The target is the RNA-binding protein KhpA from Bdellovibrio.

Target sequence: MNDMESYKGFKEENRIKGDDINADEYREEIRQLIEKVVRFLVDQPETVTVTTYVGPKTTVYRVNCAKDNLGQVIGAQGKTIMGLRAVVHAMTARNGIRSIVEIPV

Starting nanobody, numbered sequentially along the chain: QVQLQESGGGLVQPGGSLRLSCAASGFIDDDSSLSWVRQAPGEGREWVSSIIVIDGDTYYADSVKGRFTIARDNVKNTLYLLMDSLKSDDTAVYYCARQSLTGDGRVSWGQGTQVTVSS

Computed backbone of the complex, before any changes:
């Protein structure tokens, strides 16, 4: 039974190796997407970087930007960052990846 | 809201070891990231390490990998940072922080504990 219907995403031998490479490529695509979205939210988009940390169970996307722009990422009552987190979680879950978005602390 | 209190800082020689503690009062949900962040005099804050509550995954800044260990005691509701092979560049005020991963993006901070590595 193909696990694509359960959102596991892994396939048989040759495609499993390609799926491992695709998972890293997919993580990079998501990193770039987060970076682009955040750049649209802030006054100094050139200061925005997103770094990926891959753990055994969870992938962390750490967002950095100019300190004065952090409020724009968070949004009023945190609504913007809550929305970004929800979309990223939904997208990565379809590919069997648990993800989180961290802001600078 | 979570209240955080760091302790365990002090003066240590290069190459020495130190254990920092962060006692939390209040509920820390599974959807939290707990972090250590440090600030050297005249510098901005630098992320050091994080642990994800729900799965225990740990993450480290390159500057501390292999020397520092983050750990959590769920029963005591306490976050630890075990620091080995300390260097003068590790001198800073160390803060613990809690960030809810599904909440409103607010970060709870402790008051900080001073670590001084003097040669």

Every structure and binding outcome below is a computational prediction, not a measurement.

## Candidate 1: Q99F

Predicted affinity for Q99F: severely compromised. In the parent, here the starting nanobody, Q99 of CDR3 hydrogen-bonds to target R85 and the backbone of target I103. With phenylalanine, no reliable pose emerges. The ring can form neither bond and may also be too bulky for the site.

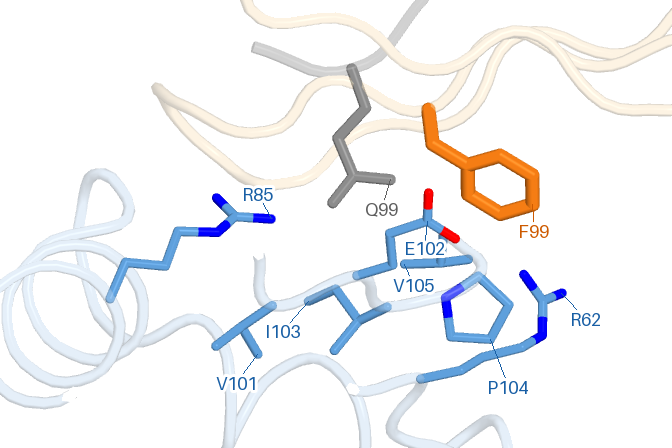
Q99F beside target R85, E102, I103 and V105, with the old side chain gray, the new one orange and target residues blue. Only one of the repeated predictions is pictured each time, with dashes for its possible hydrogen bonds; a bond that most other predictions lack is treated as absent in the text.

## Candidate 2: D57Y

The D57Y variant is predicted to be about as good a binder as the parent. In CDR2, D57 hydrogen-bonds to the backbone of target K57 and T58. Tyrosine gives up those bonds and lies along target Y53 to P56. Other contacts rearrange, including a new salt bridge from binder D31 to target R98, and gains seem to offset losses. D57 stays.

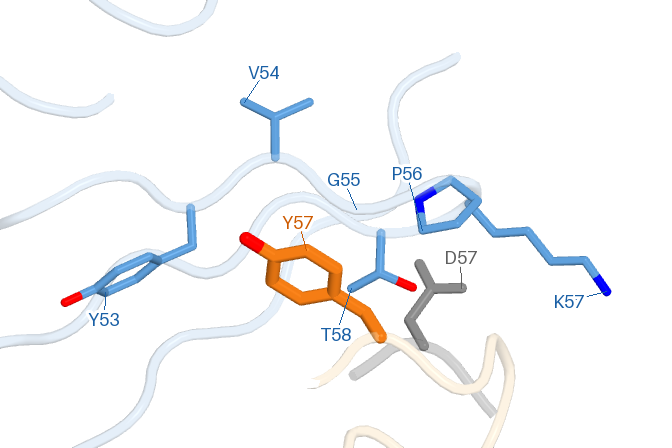
D57Y with the target stretch from Y53 to T58.

## Candidate 3: S100R

The binder bearing S100R is modelled to engage the target more tightly than the parent does. Both residues at this CDR3 position bond to target R85 through their backbone, so the contacts do not explain the gain. Longer-range electrostatics or loop shape could contribute. S100R is carried forward.

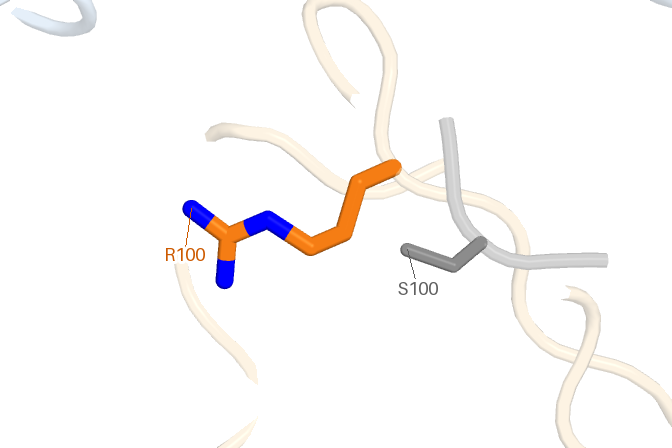
S100R, with no target residue near enough to draw.

## Candidate 4: S33D/D55A/V107L

Expected affinity for S33D/D55A/V107L: severely compromised. The variant cannot be placed reliably on the target. In CDR1, S33D puts an acid where serine hydrogen-bonds to the acidic target E102. In CDR2, D55A removes a side chain that bonds to target T58 and pairs with target R98. In CDR3, V107L enlarges a residue resting on target V105. Any of these could be responsible, and none is kept.

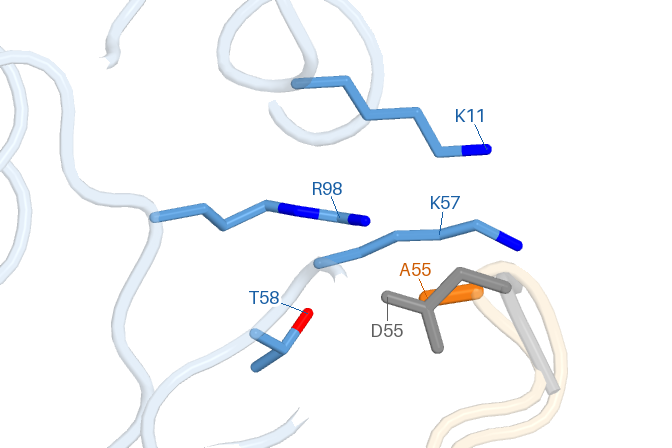
D55A near target K57, T58 and R98, with the variant laid onto the parent's pose.

## Candidate 5: G103P

The G103P variant is computed to be a far worse binder than the parent. The backbone of G103 in CDR3 hydrogen-bonds to target R85, whereas proline only grazes target G78 and M82. Proline restricts backbone angles, which probably disfavors the loop shape needed for that bond.

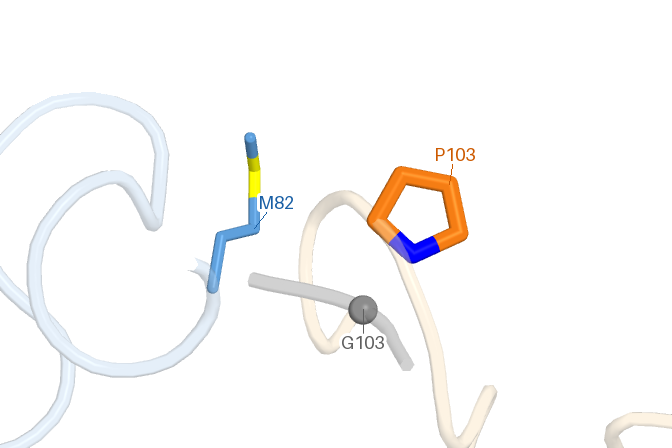
G103P near target M82, with the parent laid onto the new pose.

## Candidate 6: I52L

With I52L, the binder is predicted to engage the target about as tightly as the parent does. This CDR2 side chain moves its packing from target I100 to target T58. One modest contact apparently replaces another, and the parent keeps isoleucine.

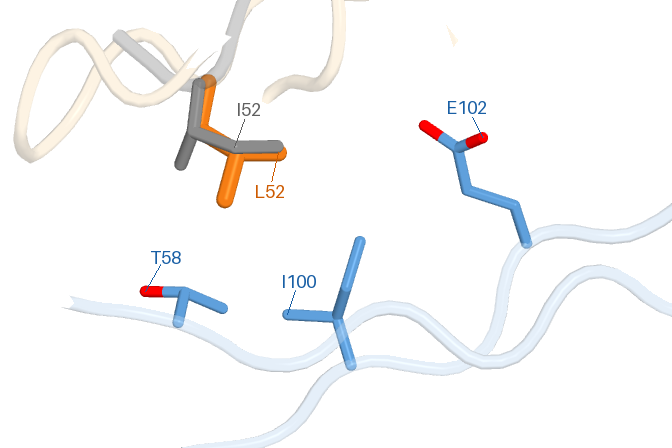
I52L with target T58, I100 and E102.

## Candidate 7: R100D/T102D/G103L

Modelled affinity for R100D/T102D/G103L: compromised. Within CDR3, D100 retains the backbone bond to target R85, and position 102 remains marginal to the interface. L103 loses glycine's backbone bond to that arginine, although binder Q99 gains packing on target I103. The lost bond or the more negative loop could explain the decline, but they cannot be separated here.

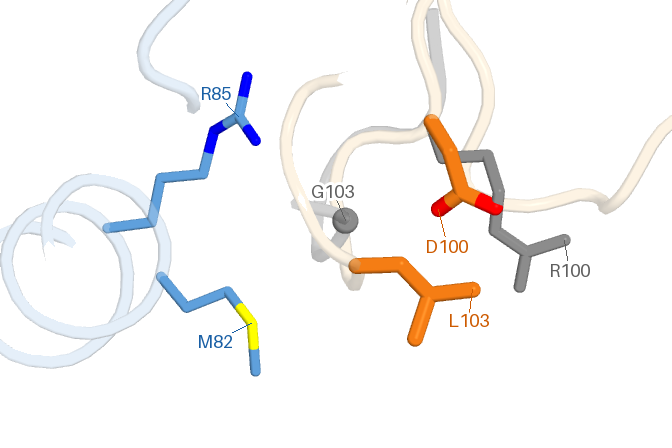
G103L and R100D with target M82 and R85.

## Candidate 8: L101Y

The L101Y variant is predicted to be a better binder than the parent. Tyrosine preserves both contacts of this CDR3 leucine, packing against target I100 and bonding through its backbone to target R85. It also adds a hydrogen bond to target R98. A large ring with a polar tip plausibly suits this mixed patch, even though binder I52 loses contact with target I100. L101Y joins S100R in the parent.

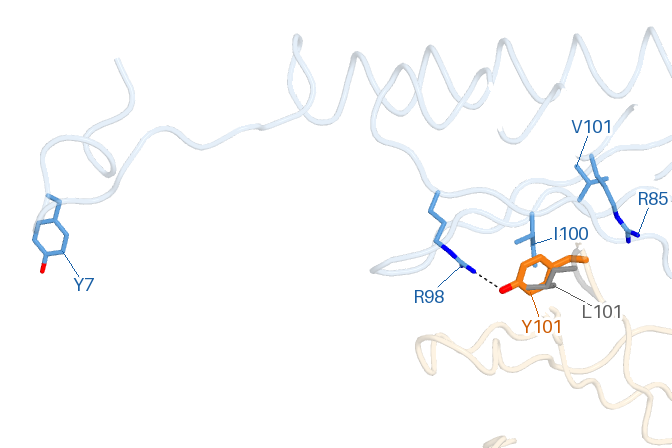
L101Y among target Y7, R85, R98 and I100.

## Candidate 9: Q99M/Y101D/T102I

The binder bearing Q99M/Y101D/T102I is expected to engage the target far less tightly than the parent does. M99 still touches target I103 but lacks glutamine's hydrogen bonds. D101 trades tyrosine's bonds for a salt bridge with target R85 and a bond to target H89, while I102 finds no lasting contact. The pose shifts, and binder D104 leaves target M82. The new salt bridge does not rescue this CDR3 combination, though no single substitution can be blamed.

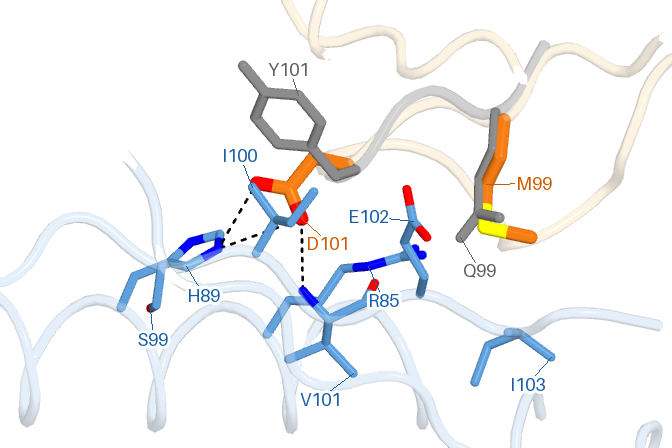
Y101D and Q99M with target R85, H89, I100 and I103.

## Candidate 10: I54R

Predicted affinity for I54R: essentially unaltered. I54 in CDR2 only brushes target R98, and arginine brings a like charge close to it. Any repulsion seems small, perhaps because both side chains can move at the edge of the interface. I54 is retained.

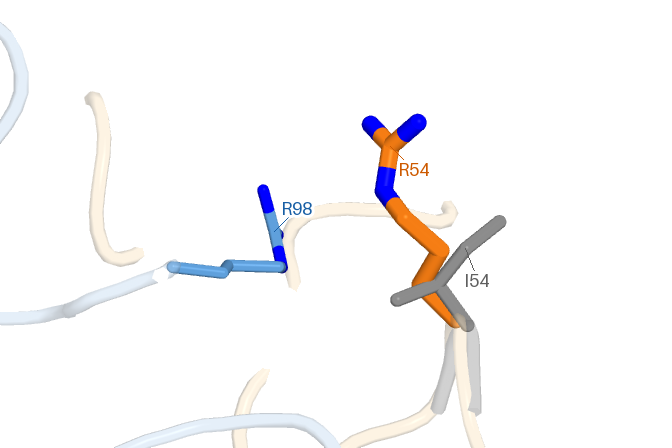
I54R beside target R98.

## Candidate 11: D57Y

On the parent now carrying S100R/L101Y, D57Y is computed to give a worse binder. Tyrosine again spreads over target Y53 to P56, now also reaching target V60 and bonding to the backbone of target V54. Aspartate's bonds to the target K57 and T58 backbone disappear, as does the bond from binder Y59 to the T58 backbone. That extra loss may be why a previously neutral substitution now carries a cost, despite new contacts nearby.

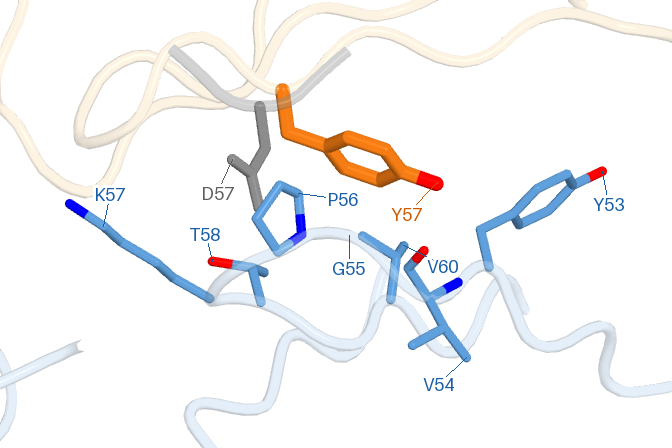
D57Y with target Y53 to T58 and V60.

## Candidate 12: G103P

With G103P added to the current parent, the binder is modelled to engage the target less tightly. Binder positions 103 and 100 both lose their backbone bonds to target R85, and binder D104 loses its packing on target M82. Binder Y101 gains contacts with target R85 and E102 while releasing target R98. As before, proline appears to disturb the way CDR3 holds the target's R85.

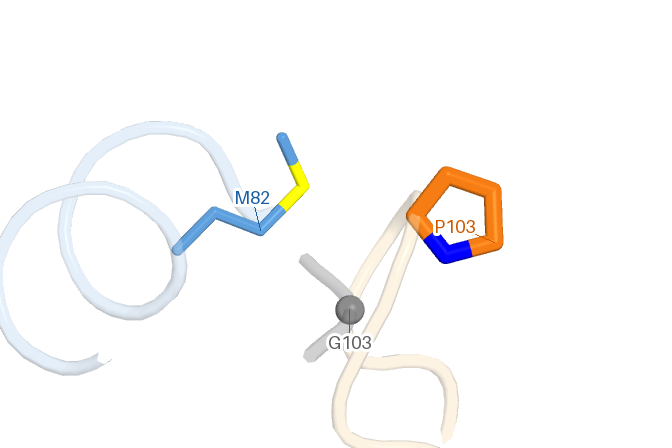
G103P beside target M82, with the parent superposed on the new pose.

## Candidate 13: D57Q

Computed affinity for D57Q: compromised. Glutamine bonds to the backbone of target G55 and T58 but loses aspartate's contacts with target P56 and K57. Binder Y59 again gives up target G55 and the T58 backbone, bonding to target E102 instead. The shorter, charged aspartate probably fits this target loop better and helps keep its neighbor in place.

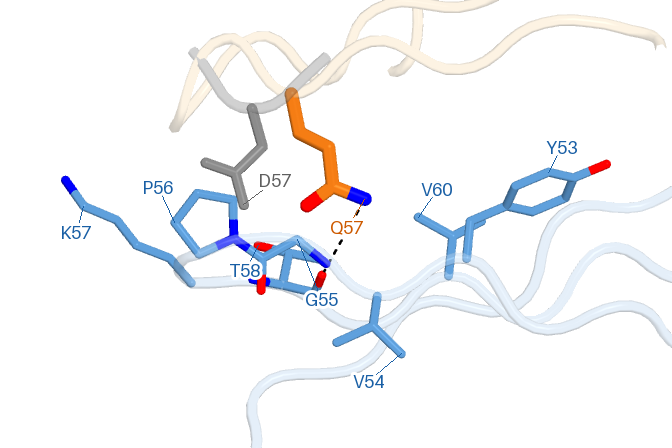
D57Q alongside target G55, P56, K57 and T58.

## Candidate 14: S50L/D57S/R100G

The S50L/D57S/R100G variant is predicted to be a much worse binder than the parent. In CDR2, L50 replaces a hydrogen bond to target R62 with packing on target V60, and S57 hardly reaches the loop that aspartate holds. G100 keeps its backbone bond to target R85, but binder Y101 loses its bonds to target R85 and R98, and binder D55 loses its salt bridge. New bonds to target E102 apparently fail to compensate. Each substitution's share is unknown.

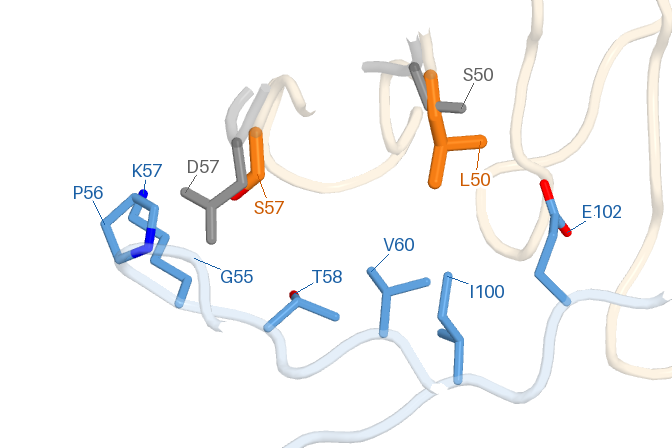
D57S and S50L with target G55 to T58, V60 and E102.

## Candidate 15: R100E

The binder bearing R100E is expected to engage the target less tightly than the parent does. Position 100 loses its backbone bond to target R85, binder Y101 its bond to target R98, and binder D104 its contact with target M82. Since arginine's side chain has no direct partner, the charge reversal may act through overall electrostatics or the seating of CDR3. R100 stays.

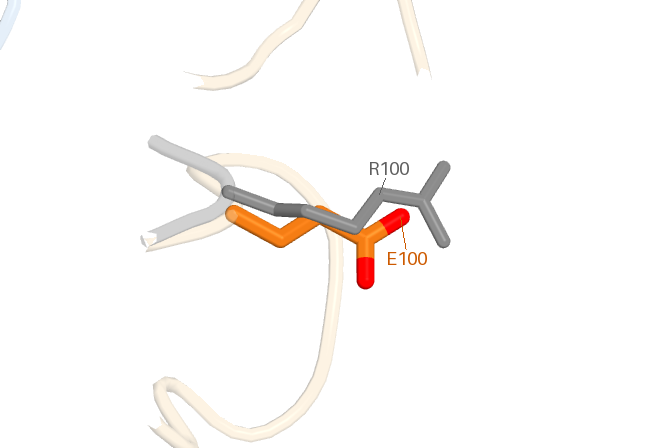
R100E, with no target residue close enough to be shown.

## Candidate 16: S35Q/D55Y/V107T

Predicted affinity for S35Q/D55Y/V107T: improved. Y55 exchanges aspartate's hydrogen bonds and salt bridge for packing against target K57, T58 and R98. Q35 in CDR1 makes only glancing contact, and T107 rests on target V105 as valine does. Binder S50, I52 and D57 gain contacts with target E102, I100 and T58, respectively, while binder Q99 stops packing on target E102 and binder Y101 loses its bond to target R98. An aromatic ring may suit the long lysine and arginine side chains, but the credit belongs to the set. All three are carried forward.

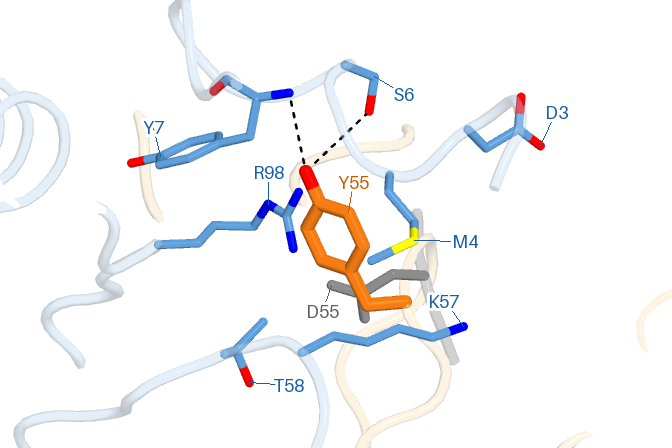
D55Y with target Y7, K57, T58 and R98.

## The resulting design

The best design carries S35Q/D55Y/S100R/L101Y/V107T. It is predicted to bind far better than the starting nanobody, with a confidently modelled interface.

Final sequence: QVQLQESGGGLVQPGGSLRLSCAASGFIDDDSSLQWVRQAPGEGREWVSSIIVIYGDTYYADSVKGRFTIARDNVKNTLYLLMDSLKSDDTAVYYCARQRYTGDGRTSWGQGTQVTVSS

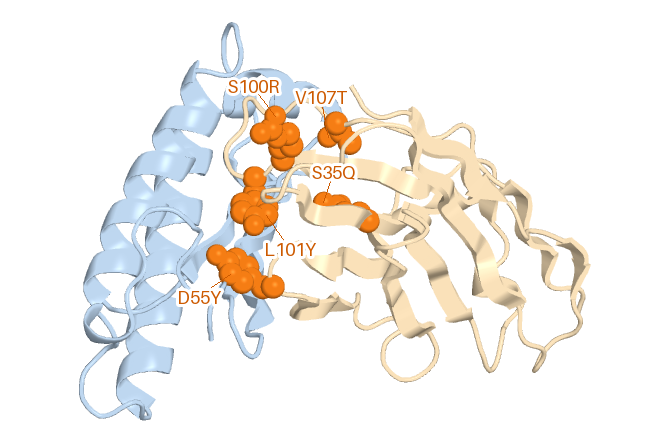
The whole final complex, with the target pale blue, the binder pale orange and side chains that differ from the start as orange spheres.

## What the predictions favor

In CDR3, the predictions favor a loop that holds target R85 through Q99 and the backbone of positions 100, 101 and 103. That means glutamine at 99, which also bonds to the target I103 backbone, arginine at 100, tyrosine at 101 against target I100, and glycine at 103. Binder D104 adds packing on target M82.

In CDR2, they favor aspartate at 57 and tyrosine at 59 against the target loop from G55 to T58. Position 52 accepts isoleucine or leucine, and the peripheral position 54 tolerates arginine. Tyrosine at 55 is supported only together with Q35 and T107. Around these loops, the binder's small polar S33 and S50 bond to target E102, its W47 covers target Y53 and R62, and its V37, T107 and W109 surround target V105.

The predictions disfavor phenylalanine at binder position 99, an acid at 100, proline at 103, and glutamine or tyrosine at 57, where the larger residues are neutral at best. New contacts elsewhere often fail to make up for a disturbed hold on target R85 or on the backbone of target K57 and T58.